The target is Rap1a immunity protein domain-containing protein.

Target sequence: MKTLFKGIAVAALIALAPNAQAIEPEPILEGAQAYLDNTHDEFGQGFFMGSMISYIENTNNCVPDGMKYSDILPKIAKVVIYDSAILKLKNTSQIVVYSVHKAYPCTKS

Starting minibinder: MSLEEELRRGFEEVKRRYGGDDPEIARKVDEVFEEVLRHVNDPAYVFVKAIEIMGPENVEVANELFEVYIEAKERQRAREAQ

Here is the predicted structure of the unmutated complex.
Amino acid sequence: MKTLFKGIAVAALIALAPNAQAIEPEPILEGAQAYLDNTHDEFGQGFFMGSMISYIENTNNCVPDGMKYSDILPKIAKVVIYDSAILKLKNTSQIVVYSVHKAYPCTKS
Amino acid sequence: MSLEEELRRGFEEVKRRYGGDDPEIARKVDEVFEEVLRHVNDPAYVFVKAIEIMGPENVEVANELFEVYIEAKERQRAREAQ
């Protein structure tokens, strides 16, 4: 479905829109911690991984082609856990966008 | 009114609201404005850069600046559809 993929490819604009349906930030925060600690929270880990992978595959971003998600996701999870701006973000979508682009910026530092 | 003029007006309003006696906030708002103009069609970049420039203590200001940006982009699209 090409139209569906084009709609998903602009997901960053939709995800950040003021009227977007929001998921509370707690599930992605808990999922990132569970992912790094490899704890028994399989749902939280799956939610973190799925949210990040879905965003990365369906948007314009600067995650290097050819990197394995096992190398990509830990860096993103560390942003989610340790970047002090994360706790001020309003919802899961903001956390996803911010953490991916902070971990893999498209511009020179 | 052009997109740049709308952005400037909105950013000045946010600067007045939050940048009264704190020239550092006013300076940071001006820095965000310049980044928006350079990357006007990249909302993810604008969002992240606003938060980075404003810092974690001023994320609420960054969110207001981003709302100005999004609303201005929506008005631009509406004008272009006429």
């Amino acid at each position: 479905m090409k139209t569906l993929f084009k709609g998903i490819a602009v997901a960053a604009l939709i995800a950040l829109a003021p009227n977007a349906q929001a998921i509370e930030p707690e599930p992605i925060l808990e999922g990132a911690q569970a992912y790094l600690d490899n704890t028994h929270d399989e749902f939280g880990q799956g939610f973190f991984m799925g949210s990040m992978i879905s965003y990365i595959e369906n948007t314009n971003n600067c995650v290097p082609d050819g990197m394995k998600y096992s190398d990509i996701l830990p860096k993103i999870a560390k942003v989610v856990i340790y970047d002090s701006a994360i706790l001020k973000l309003k919802n899961t979508s903001q956390i996803v966008v911010y953490s991916v682009h902070k971990a893999y910026p498209c511009t020179k530092s | 009114m052009s997109l740049e003029e709308e952005l400037r007006r909105g950013f000045e309003e946010v600067k007045r609201r939050y940048g009264g006696d704190d020239p550092e906030i006013a300076r940071k708002v001006d820095e965000v404005f310049e980044e928006v103009l350079r990357h006007v069609n990249d909302p993810a970049y604008v969002f992240v850069k606003a938060i980075e420039i404003m810092g974690p203590e001023n994320v609420e200001v960054a969110n207001e600046l981003f709302e100005v940006y999004i609303e201005a982009k929506e008005r631009q699209r509406a004008r272009e559809a006429q």

All structures and binding effects described here are predicted by computation, and none has been measured in a laboratory.

What does E52D/N63L, in the binder's third and fourth helices, do to the starting design? The calculation favors it, so it becomes the reference, the best design so far and the base for further edits. The shorter D52 keeps the salt bridge to target K102, while L63, like the asparagine before it, rests against target K90. Leucine may better suit that lysine's hydrocarbon stem, though neither edit is tested alone. The gain comes despite binder V48 losing target H101 and binder E67 losing its salt bridge to K90.

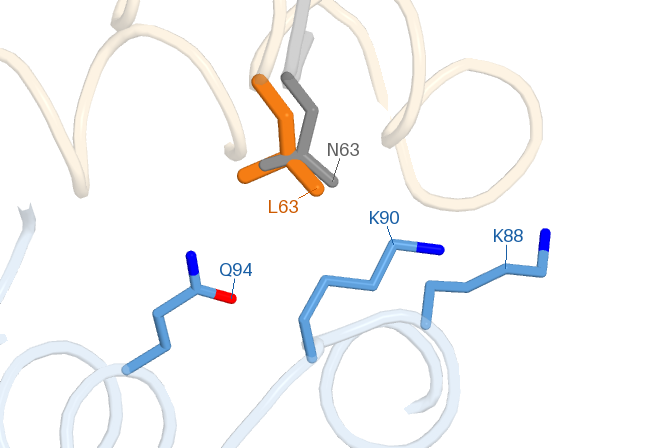
N63L, with the old side chain gray, the new one orange, and target K88, K90 and Q94 blue. Only one of the repeated predictions is pictured each time, with dashes for its possible hydrogen bonds; some don't hold up in repeat predictions, and the text doesn't count them.

How does V59D/E67Y, in helix 4, compare? It is strongly disfavored. In the reference, V59 lies against target A85 and K88, and E67 grazes target P18. The mutant has no reliable modelled placement, so its contacts are unknown, but burying a charge in valine's place could be costly.

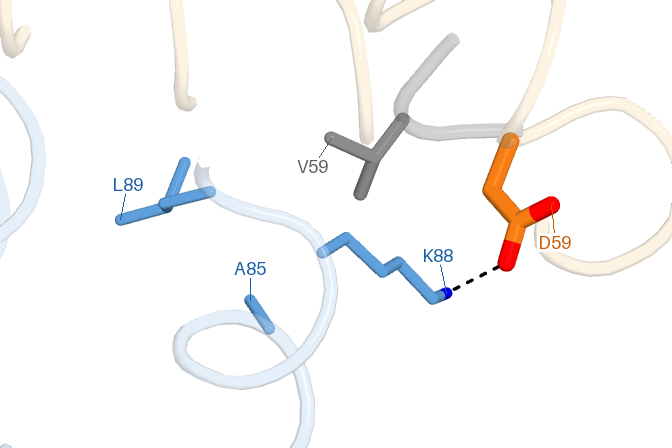
V59D beside target A85, K88 and L89.

What about D52S/P56T, in helix 3 and the following loop? This mutant is also heavily disfavored and cannot be placed with confidence. Serine lacks the charge that pairs D52 with target K102. Threonine replaces a rigid proline that touches target S84 and makes a backbone hydrogen bond to target K88. This pair alone cannot show which change matters.

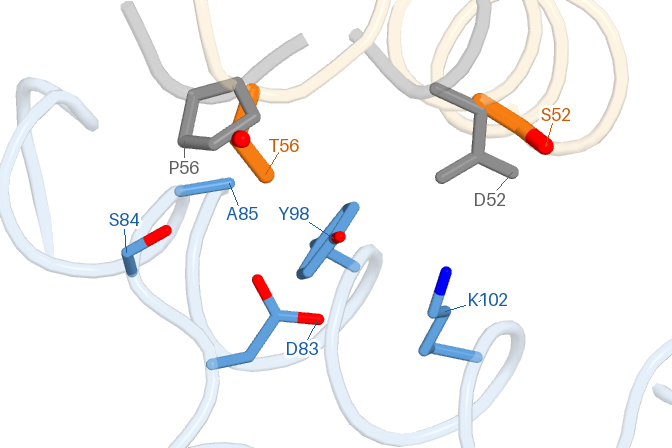
D52S and P56T with target D83, S84, A85, Y98 and K102.

What happens when A44G removes a methyl group from helix 3? The calculation disfavors it. A44 sits against target H101, whereas glycine only brushes H101 and V97. Binder P43, F47 and V48 gain contacts with target A9, V97 and H101, respectively, but these apparently fail to offset the lost packing or glycine's tendency to loosen helices.

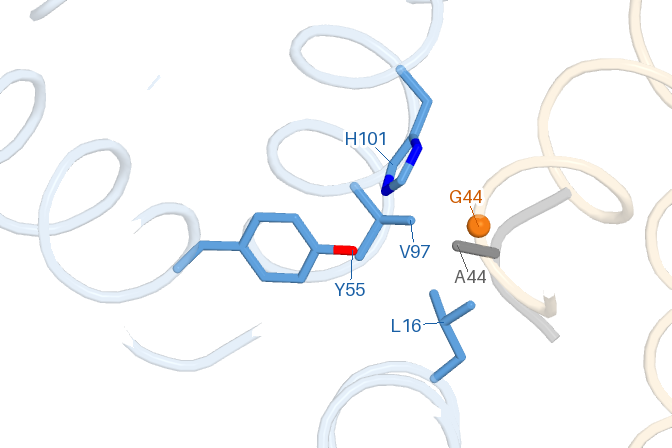
A44G near target L16, Y55, V97 and H101.

How does R77L, late in helix 4, fare? It is favored and joins the reference. The arginine only skims target L13, while the leucine settles against target K6. Removing a positive charge near a lysine, along an otherwise largely hydrophobic stretch of the target, is a plausible reason.

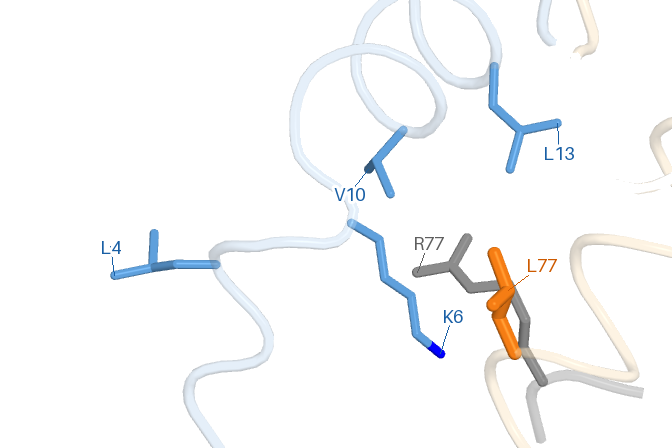
R77L among target L4, K6, V10 and L13.

What comes of E57D/F66A, in the loop and helix 4? The calculation favors the pair, and both edits are carried forward. Position 57 has only a glancing contact with target K88 before and after, and A66 gives up the phenylalanine's packing against target L16. The contacts do not explain this improvement.

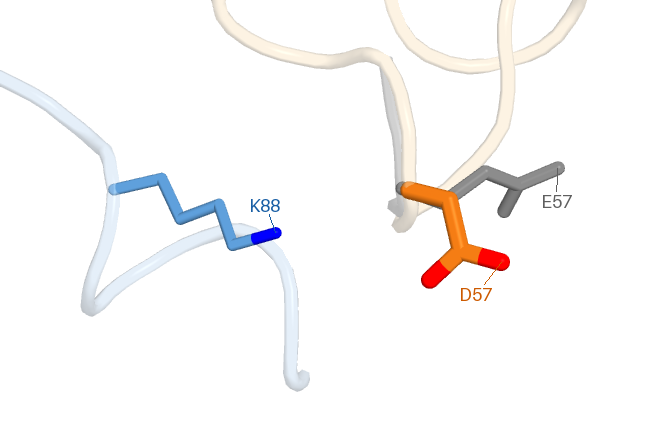
E57D next to target K88.

Does E74A/Q76E, in helix 4, make a difference? It is neither favored nor disfavored, so the reference stands. A74 loses the glutamate's contact with target L13, and position 76 has no lasting target partner in either form. The E74 contact therefore looks dispensable.

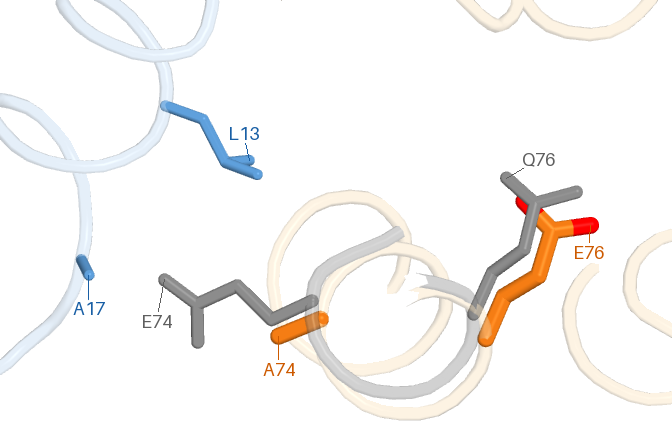
E74A and Q76E with target L13 and A17.

What does A44T/V59F do across helices 3 and 4? It is strongly disfavored, and no dependable bound arrangement emerges. In the reference, A44 meets target H101 and V59 meets target A85 and K88. A branched threonine or a bulky ring might crowd these sites, though their effects cannot be separated.

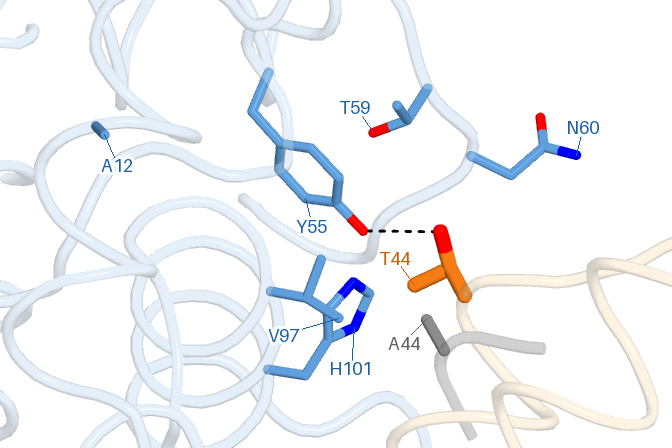
A44T amid target A12, Y55, T59, N60, V97 and H101.

How does the calculation treat F47I/V48F, in helix 3? It disfavors the mutant by a wide margin, leaving its position on the target uncertain. F47 normally lies against target L16, Q94 and Y98, with V48 also on Y98. Moving the aromatic ring one residue along keeps the pair hydrophobic but points the bulk in another direction, which probably spoils the fit.

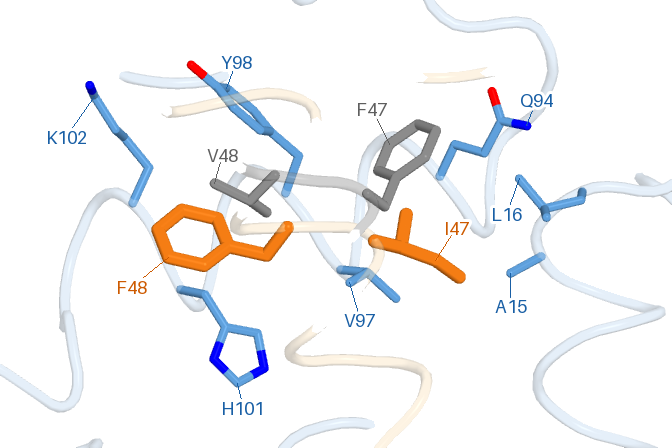
F47I and V48F with target A15, L16, Q94, V97, Y98, H101 and K102.

Where does I70K/E74Q, in helix 4, land? It is sharply disfavored. I70 covers target L13 and L16 and E74 touches L13, but neither replacement keeps a stable contact. Binder P43 also loses L13, and binder F47 loses L16. Since alanine is tolerated at 74, the likelier cause is the charged lysine facing a pair of leucines.

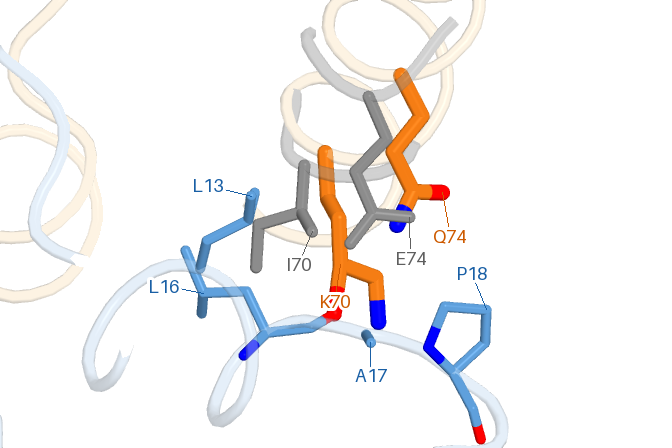
I70K and E74Q opposite target L13, L16, A17 and P18.

What is the effect of P56T/A81Q, in the loop and at the end of helix 4? The calculation is essentially indifferent, and the edits are not kept. T56 retains the backbone hydrogen bond to target K88 and adds packing against target S84 and A85, while binder I70 picks up target A17. Position 81 remains without a steady partner. This tolerance of threonine suggests that D52S is the costlier half of D52S/P56T, although the reference has since changed.

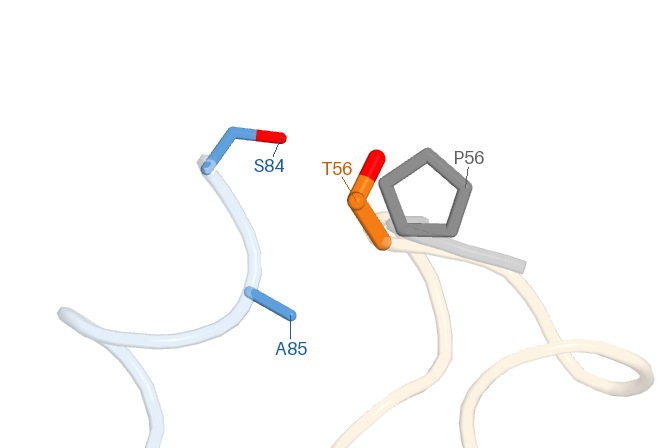
P56T beside target S84 and A85.

What if L63Y/E74Y puts two tyrosines on helix 4? The mutant is heavily disfavored, with no trustworthy model of the complex. The edits replace side chains that meet target K90 and L13, respectively. The rings may be too large for one or both sites.

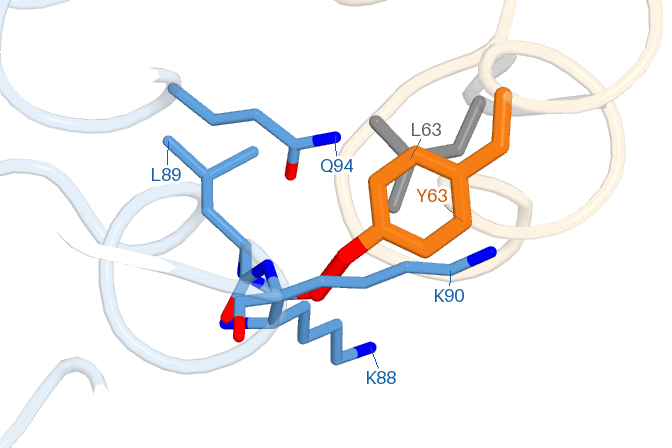
L63Y near target K88, L89, K90 and Q94.

How does F47L/V48I, in helix 3, turn out? The calculation strongly disfavors it and cannot settle on a placement. Both edits are conservative, yet they reshape the surface that meets target L16, Q94 and Y98. Hydrophobic character alone seems insufficient here.

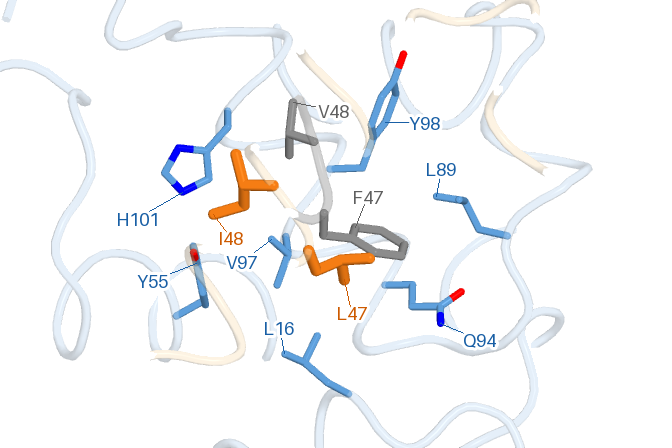
F47L and V48I with target L16, Y55, L89, Q94, V97, Y98 and H101.

And F47L/E60D, which pairs the same leucine with a helix 4 edit? It is disfavored, though less severely. L47 keeps target L16 and Y98 but trades Q94 for V97, while position 60 holds no consistent contact either way. Binder Y45 gains target T107 and binder V48 gains target H101, without rescuing the design. The milder loss hints that V48I adds to the damage in the previous mutant.

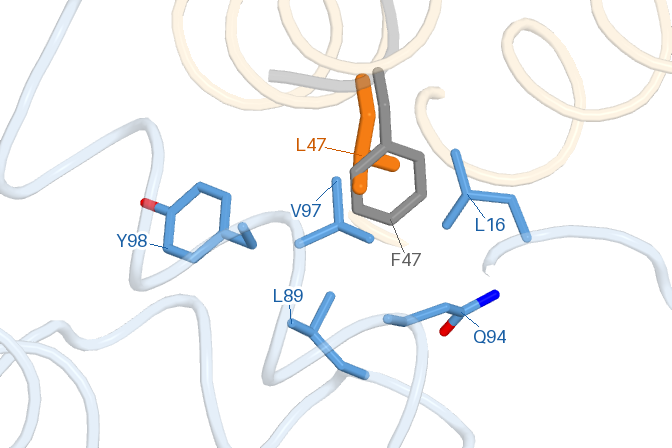
F47L among target L16, L89, Q94, V97 and Y98.

What does L63M do alone in helix 4? It is strongly disfavored. Methionine keeps the contact with target K90 and reaches target L89, and binder E60 gains a salt bridge to target K88. These added contacts do not account for the result. Leucine's compact, branched shape may simply fit better than a longer, flexible chain.

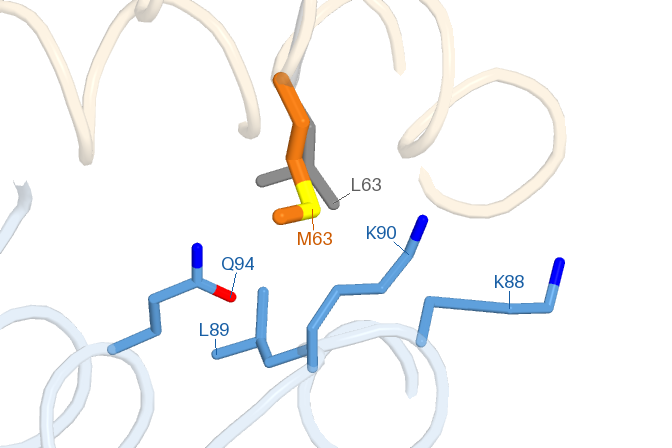
L63M beside target K88, L89, K90 and Q94.

How does the same swap play out farther along the helix, as L77M? The calculation has no clear preference, so leucine stays. In the current reference, L77 only brushes target L13, whereas methionine lies against both I8 and L13. The extra contact brings no predicted benefit.

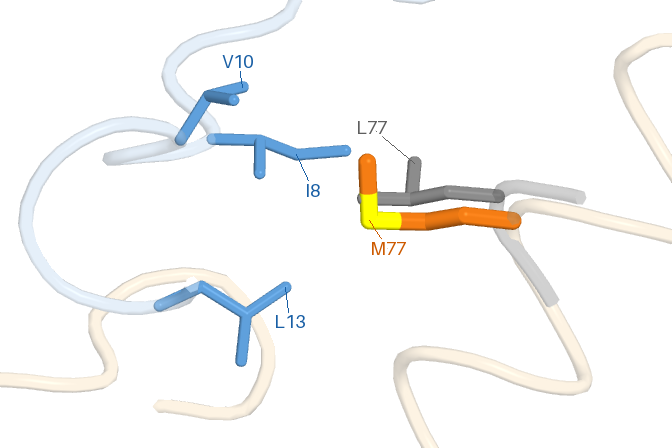
L77M with target I8, V10 and L13.

What follows from R38M/F47L, in helices 2 and 3? The mutant is disfavored. Position 38 makes no persistent target contact before or after, L47 again exchanges target Q94 for V97, and binder L63 gains target L89. A similar loss alongside a different companion edit points toward F47L as the cause.

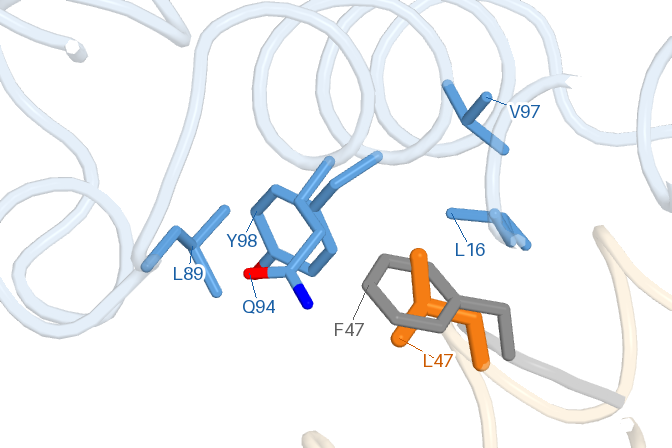
F47L near target L16, L89, Q94, V97 and Y98.

The best design overall carries E52D/E57D/N63L/F66A/R77L. The calculation strongly favors it over the start and predicts its interface with confidence.

Final sequence: MSLEEELRRGFEEVKRRYGGDDPEIARKVDEVFEEVLRHVNDPAYVFVKAIDIMGPDNVEVALELAEVYIEAKERQLAREAQ

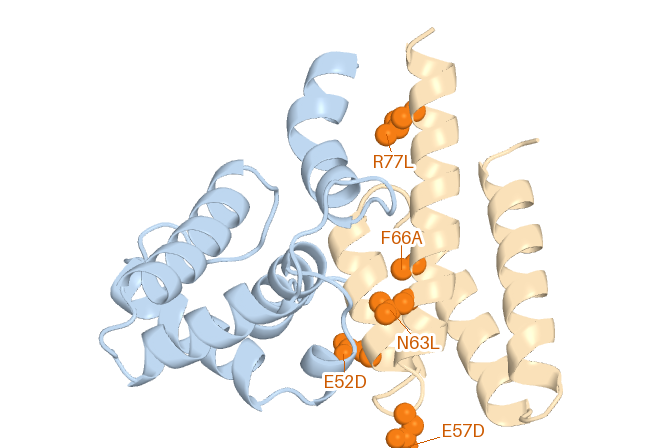
The final complex, with the target pale blue, the binder pale orange, and side chains that differ from the start as orange spheres.

The predictions favor a binder with closely fitted hydrophobic side chains on helices 3 and 4. On helix 3, that means alanine at 44 against target H101, phenylalanine at 47 against target L16, Q94 and Y98, and V48 and I51 against Y98. An acidic residue at 52 pairs with target K102. In the loop, either proline or threonine at 56 supports the backbone hydrogen bond to target K88.

On helix 4, the preferred residues are valine at 59 against target A85 and K88, leucine at 63 against target K90, and isoleucine at 70 over target L13 and L16. Position 77 does better with leucine than arginine and about as well with methionine, while 66 and 74 can accept alanine.

The predictions argue against glycine at 44, methionine at 63 and losing the ring at 47. Less certainly, because the evidence comes from paired edits, they also discourage a charge at 59 or 70, a neutral residue at 52, and extra bulk at 44, 48 or 59. At this site, the shape of a side chain appears to matter more for predicted binding than how many target residues it reaches.